# A nanobody against a fructose-family PTS IIA component

The target was the IIA component of a bacterial phosphotransferase system (PTS), fructose subfamily. All structures and outcomes here were computed, not measured, and real binding may differ.

Target sequence: MTVNLMDLMPMSLVKLDLKGCTREEVIEEMAEMICCEGFLGDRDAYVRDVMAREALGTTGVGMGIAIPHGKSSGVKKPCVAFGRKASGIEWGSLDGEPARLVFMIAVPAEGALDQHLKILQSLSRRLMDDPLREGLMRATSPSDAIALLCRED

Starting nanobody (VHH): QVQLVESGGGLVQAGGSLRLSCAASRRSFDILFMAWFRQAPGKEREFVAKITWVYGSTTYGDSVKGRFTISRDKGKNTVYLQMDSLKPEDTAVYYCAALVILDDTALGPIQYYWGQGTQVTVSS

Structure prediction before any mutation:
């Protein structure tokens, strides 16, 4: 069974013009977006848990991709947010590339481990596709980005 | 979890060639990509090349572009690094790395795994 990203990423969780200039600023910016859409019961707890996971090792995948994530009691409903910063954000990725496509995953603390793994696995595999990443860099609207992410799966 | 076994290192004259291999163990994991890094004495670890597993897309560090070629054999779970036109500056320990997704880990599902390294020495 393929994880369906459309069920977890409404258009309101897509921001094609991230303002943050650092990894921490971007994590906070995206967490605020997630909170404003009603997915978080405790934004500060969620940000803390994402930062704690990041401290264990970068979530920079390489190829311009970062996938900050955290299992947190501050999350009411699971979701994925997508942010783009064309100029790049230093994420400590081992290939030395800054992150330009950021997928932030929010997962409740209980009963969501399988969803978390499936979301991360599916997203990571699909983002290895050069045409998909190139299309996301060129997307002009949240609906265009979501259409690309849902194509072929 | 994942074990990476490198081979093919050695001593070669400048202008020569070497081919490195790295075989990954077959356990329950998805390989996202495999890569080569290198570290010369007193220097930081340097990215050399990577190849995505399913799609076969390649990326090279600027210092090796045009001289090195990365490839993979999915049936053997093996990545190769063909190193041509070698220079003394290429002398380093070369490390194989794999970025994988594991089904179940307490520390998170995305992990880099590293080989022990193989020495490449290029004499002038």

Numbering is sequential along each chain rather than following an antibody scheme. All mutations were in the binder.

In the starting design, D30 of CDR1 formed a salt bridge with target R125, L32 lay against target S124, R125 and M128, and F33 covered target V61 and M63. In CDR2, K50 paired with target D95, and T52 met target M63 and M128. CDR3 placed I101 and D103 at target Q121, and P109 against target L117 and L120. Framework residues rested on target L94 and D95. This design was the first baseline, meaning the best design so far.

## 1. L32T, T52Q, L99I

L32T, T52Q and L99I sent predicted binding far below the baseline. The mutant could not be placed reliably, so its contacts are unknown. Binder L32 and T52 had both touched target M128, and L99 had touched target V61. Disturbed nonpolar packing is plausible, but no single mutation can be blamed.

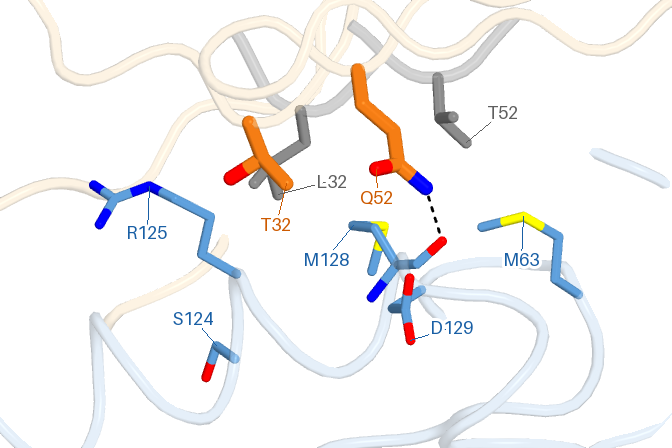
L32T and T52Q near target M63, R125 and M128, with old side chains gray, new ones orange and target residues blue. Each close-up shows one of several predicted models, with close polar atoms joined by dashes; the discussion ignores those that don't recur across predictions.

## 2. D30E, D103L, L107D, Y112A

Versus the baseline, D30E, D103L, L107D and Y112A were predicted to bind about equally well. Binder E30 kept the salt bridge to target R125, and A112 still reached target L94. L103 lost the hydrogen bond to target Q121, while D107 found no lasting partner. New packing elsewhere, on target L94 and L113, may have compensated. The baseline stayed.

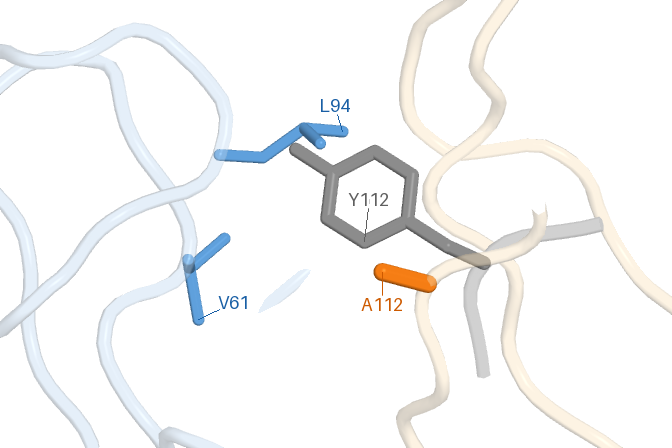
Y112A beside target V61 and L94.

## 3. P109D

With P109D in place, the baseline was predicted to be outperformed. The proline had rested on target L117 and L120, whereas the aspartate formed a salt bridge with target R53 and a hydrogen bond with target H69. A carboxylate apparently suited this basic, polar pair. P109D was carried forward.

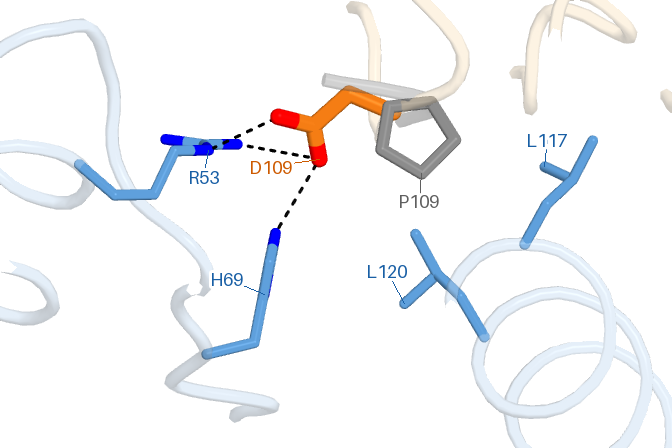
P109D among target R53, H69, L117 and L120.

## 4. F33Y, V54I, I110L

With F33Y, V54I and I110L, the binder appeared to bind more tightly in the model. Y33 kept contact with target M63 and hydrogen-bonded to the backbone of target V61, presumably through its added hydroxyl. In CDR2, I54 reached target R125, where valine had made no lasting contact. L110 kept target L120 but left V61. Credit could not be divided, and all three were kept.

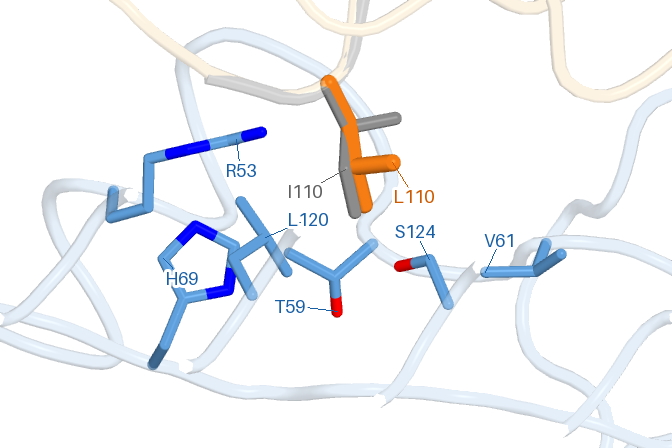
I110L near target R53, V61, H69 and L120.

## 5. T52I

T52I left predicted binding about level with the baseline. Isoleucine kept target M63 and added M128, a natural match for a nonpolar side chain, but binder S57 lost its hydrogen bond to target D130. The effects may have cancelled, and the baseline stood.

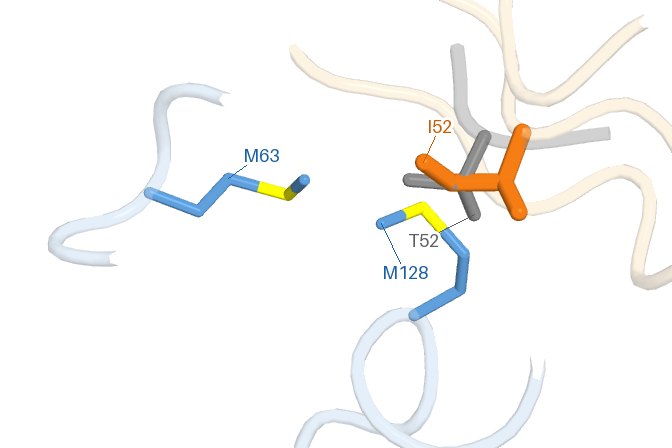
T52I beside target M63 and M128.

## 6. D30Q, Y33W, I101N

Versus the baseline, D30Q, Y33W and I101N were expected to bind about as well. Neutral Q30 gave up the salt bridge to target R125 and the hydrogen bond to target Q121. W33, also a hydrogen-bond donor, still held the backbone of target V61, while N101 kept target Q121 but lost L120. A new backbone hydrogen bond from binder L110 to target R53 perhaps offset the losses. None was kept.

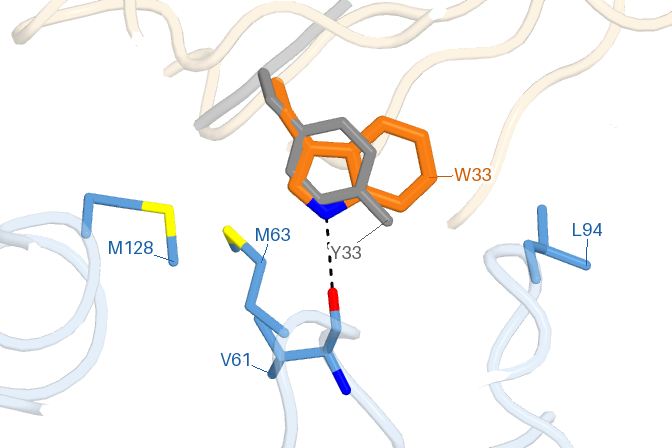
Y33W near target V61, M63 and L94.

## 7. L32Y, S57N, L102M, D103S

Once L32Y, S57N, L102M and D103S were made, the baseline was predicted to be the better binder by far. N57 lost the hydrogen bond to target D130, and binder positions 102 and 103 had little contact before or after. Y32 actually gained target M128, so the contacts do not explain so large a drop. The set was discarded.

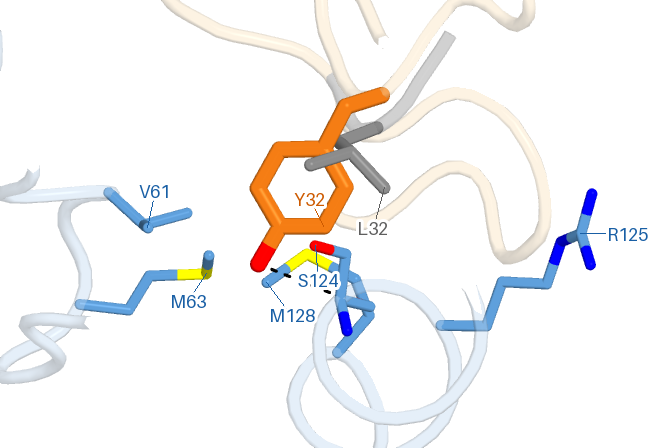
L32Y near target S124, R125 and M128.

## 8. D30E, L107D, Y112G

With D30E, L107D and Y112G, the modelled binder appeared to hold the target more tightly. The longer E30 lost the hydrogen bond to target Q121 but lay along target R125, retaining the salt bridge. D107 grazed target K71, and G112 gave up the tyrosine's contacts with target T58, G60 and L94. The contacts hardly explain the gain, and design 2 had included D30E and L107D without one. All three entered the baseline.

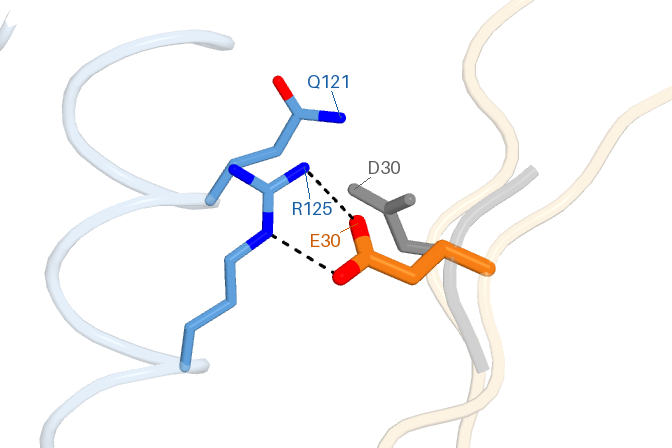
D30E beside target Q121 and R125.

## 9. I101P, D107E, D109G

I101P, D107E and D109G lowered predicted binding relative to the baseline. P101 still met target Q121, and E107 remained peripheral. G109 made a backbone hydrogen bond to target R53 but lost the salt bridge and the bond to target H69. Given design 3, removing this carboxylate was the likeliest cause. None was adopted.

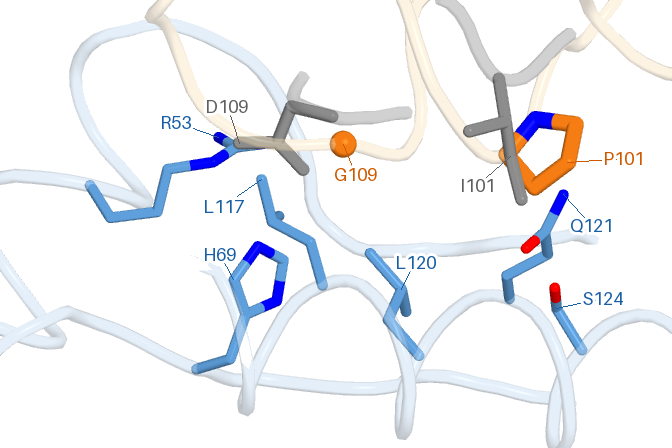
D109G and I101P near target R53, H69 and Q121.

## 10. G108Y

Versus the baseline, G108Y was computed to bind about equally well. Glycine had only brushed target L117, and the tyrosine found no stable partner. Binder D109 gained contacts with target H69, H116 and L120 without evident benefit, and glycine stayed.

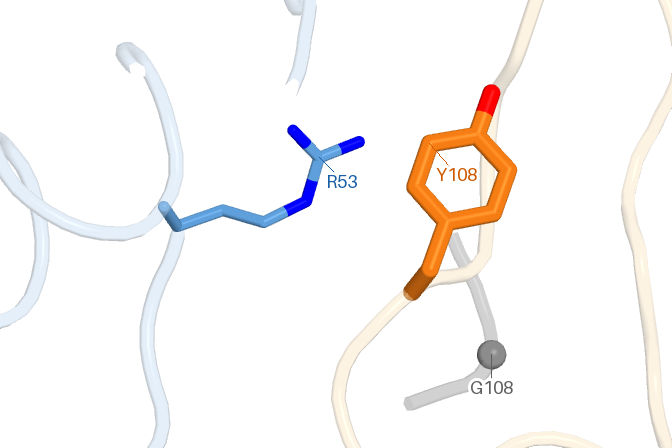
G108Y near target R53, with the old binder overlaid on the new pose.

## 11. L32Y, T52D, I54F, T105H

With L32Y, T52D, I54F and T105H introduced, the baseline remained much the better predicted binder. D52 lost target M63, and F54 nearly left target R125, although H105 gained a hydrogen bond to target D114. Placing a charge beside methionines was probably costly. Y32 again reached target M128, and its presence in two large drops made it suspect, though it was never tested alone.

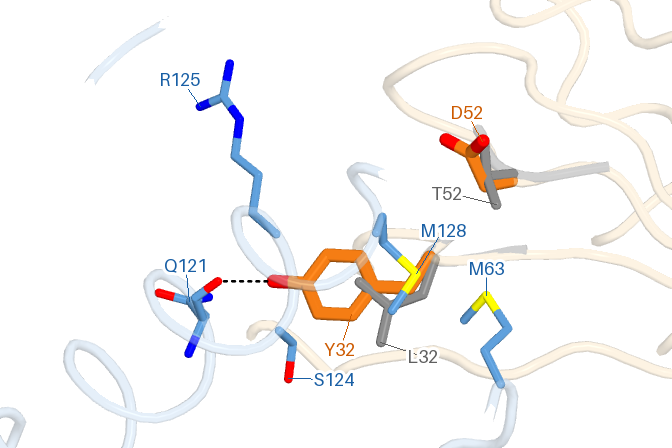
L32Y and T52D near target M63, S124 and M128.

## 12. D103L

With D103L, the binder appeared to bind about as tightly in the prediction. Both side chains only skimmed target L117 and Q121, which may explain why exchanging a charge for a hydrocarbon mattered little. Aspartate was retained.

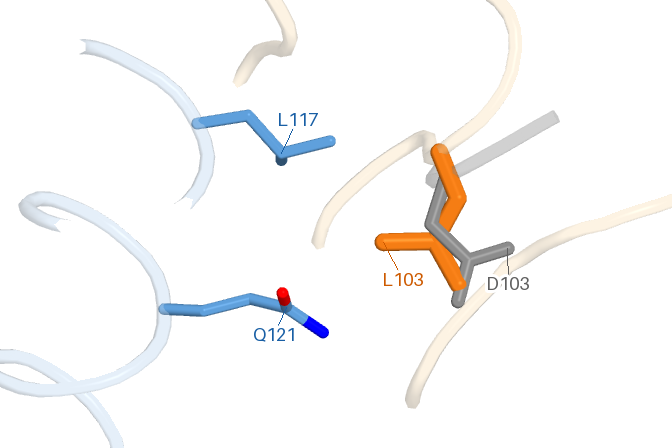
D103L beside target L117 and Q121.

## 13. T52I, A106P, D107H, Y113Q

T52I, A106P, D107H and Y113Q raised predicted binding above the baseline. Previously marginal, binder positions 106 and 107 now both made backbone hydrogen bonds with target L117. P106 rested on target L113, perhaps also stiffening CDR3. H107 settled against target G70, K71 and H116, hydrogen-bonding to H116 and the K71 backbone.

Binder I52 touched the same methionines as threonine had, Q113 grazed target L94, and K50 lost its salt bridge to target D95. Since T52I alone had been neutral, P106 and H107 were the likely contributors, though neither was isolated. All four were carried forward.

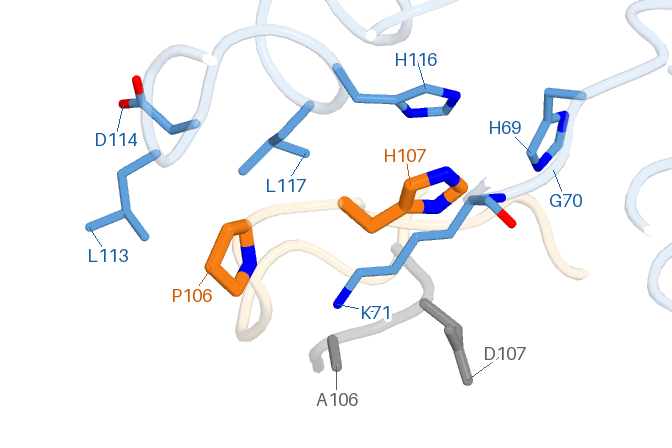
D107H and A106P near target K71, L113, H116 and L117, with the old binder overlaid on the new pose.

## 14. E30D, P106Y, L110V

Versus the baseline, E30D, P106Y and L110V were predicted to bind worse. D30 still paired with target R125, but Y106 lost the backbone bond to target L117. The shorter V110 traded target I67, H69 and L120 for T59, and binder H107 lost some hydrogen bonding. CDR3 seemed less well seated, and the set was dropped.

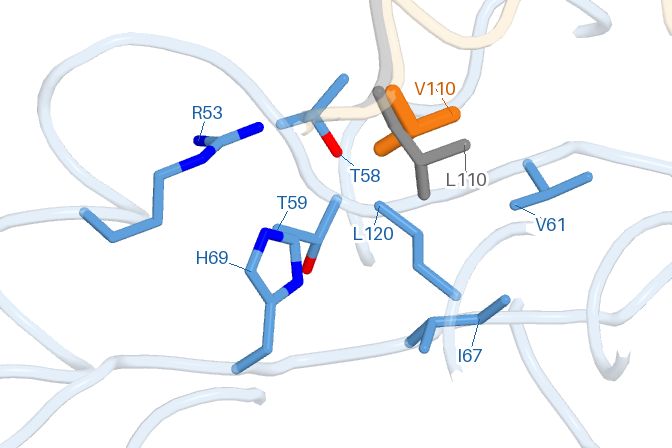
L110V among target T59, I67, H69 and L120.

## 15. L32V, Y33H, I101S, L110Q

After L32V, Y33H, I101S and L110Q, the baseline was still expected to be the far better binder. No dependable binding geometry emerged. The replaced residues had contacted target M128, V61, Q121 and L120, among others, so making them smaller or more polar together probably removed too much packing.

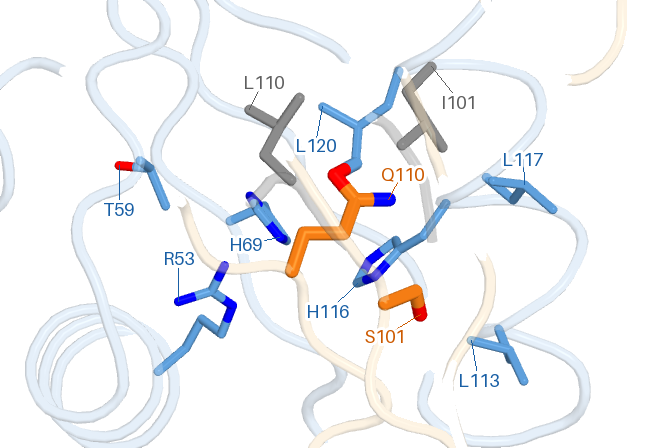
L110Q and I101S with target R53, H69, L117 and L120.

## 16. Y55Q

With Y55Q, modelled binding appeared about as tight as before. The tyrosine had leaned on target M128 and D129, whereas glutamine only brushed target R125 and M128. Binder I54 regained target R125, possibly compensating. The baseline was unchanged.

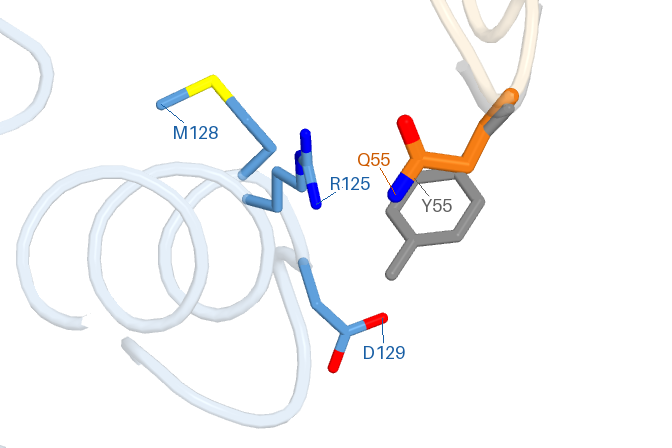
Y55Q near target R125, M128 and D129.

## 17. E30Q, K50Y, P106T, G112S

E30Q, K50Y, P106T and G112S brought predicted binding below the baseline. Q30 reduced the salt bridge with target R125 to a hydrogen bond, Y50 kept target M63, and S112 met target L94. T106 lost target L113 and L117, while binder H107 lost target G70 and its bond to the K71 backbone. As in design 14, replacing proline may have loosened the loop. None was kept.

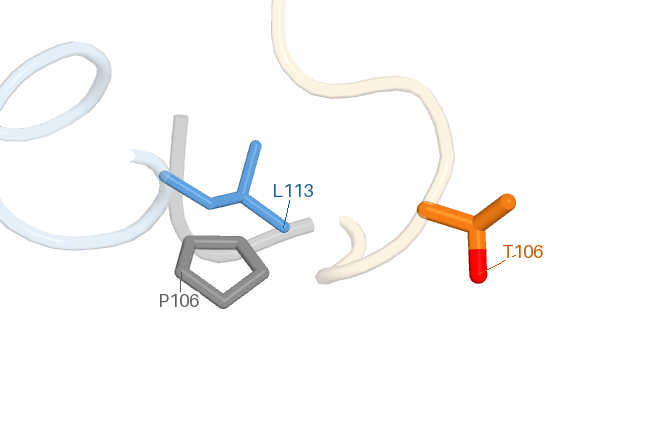
P106T near target L113, with the old binder overlaid on the new pose.

## What the target favors

Design 13 was best overall, with a confidently modelled interface and predicted binding far better than the start. It carried D30E, F33Y, T52I, V54I, A106P, L107H, P109D, I110L, Y112G and Y113Q.

Final sequence: QVQLVESGGGLVQAGGSLRLSCAASRRSFEILYMAWFRQAPGKEREFVAKIIWIYGSTTYGDSVKGRFTISRDKGKNTVYLQMDSLKPEDTAVYYCAALVILDDTPHGDLQGQWGQGTQVTVSS

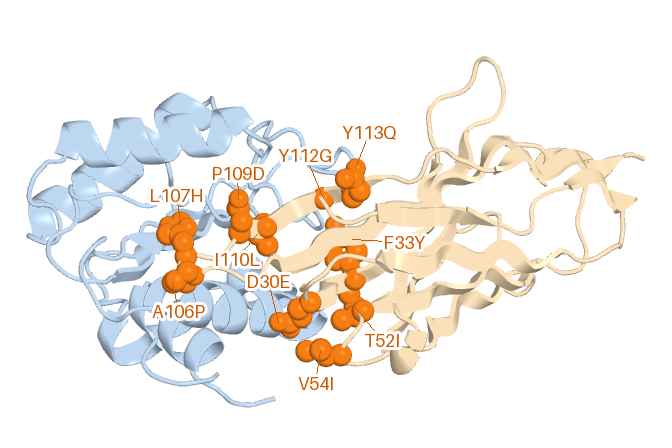
The final complex, with the target pale blue, the binder pale orange and side chains that differ from the start as orange spheres.

The predictions most clearly favored aspartate at binder position 109, facing target R53 and H69. Evidence from grouped mutations also favored proline at 106 against target L113, histidine at 107 bonding to target K71 and H116, and leucine at 110 against target I67 and L120.

Outside CDR3, the favored binder had an acid at 30 for target R125, leucine at 32, an aromatic hydrogen-bond donor at 33 for the target V61 backbone, and threonine or isoleucine at 52 beside the methionines. Binder positions 55, 103 and 108 each tolerated a substitution without predicted gain.

With the caution that these mutations came in groups, the predictions argued against replacing binder L32 or P106, putting a charge at 52, removing the carboxylate at 109, or making 110 smaller or polar.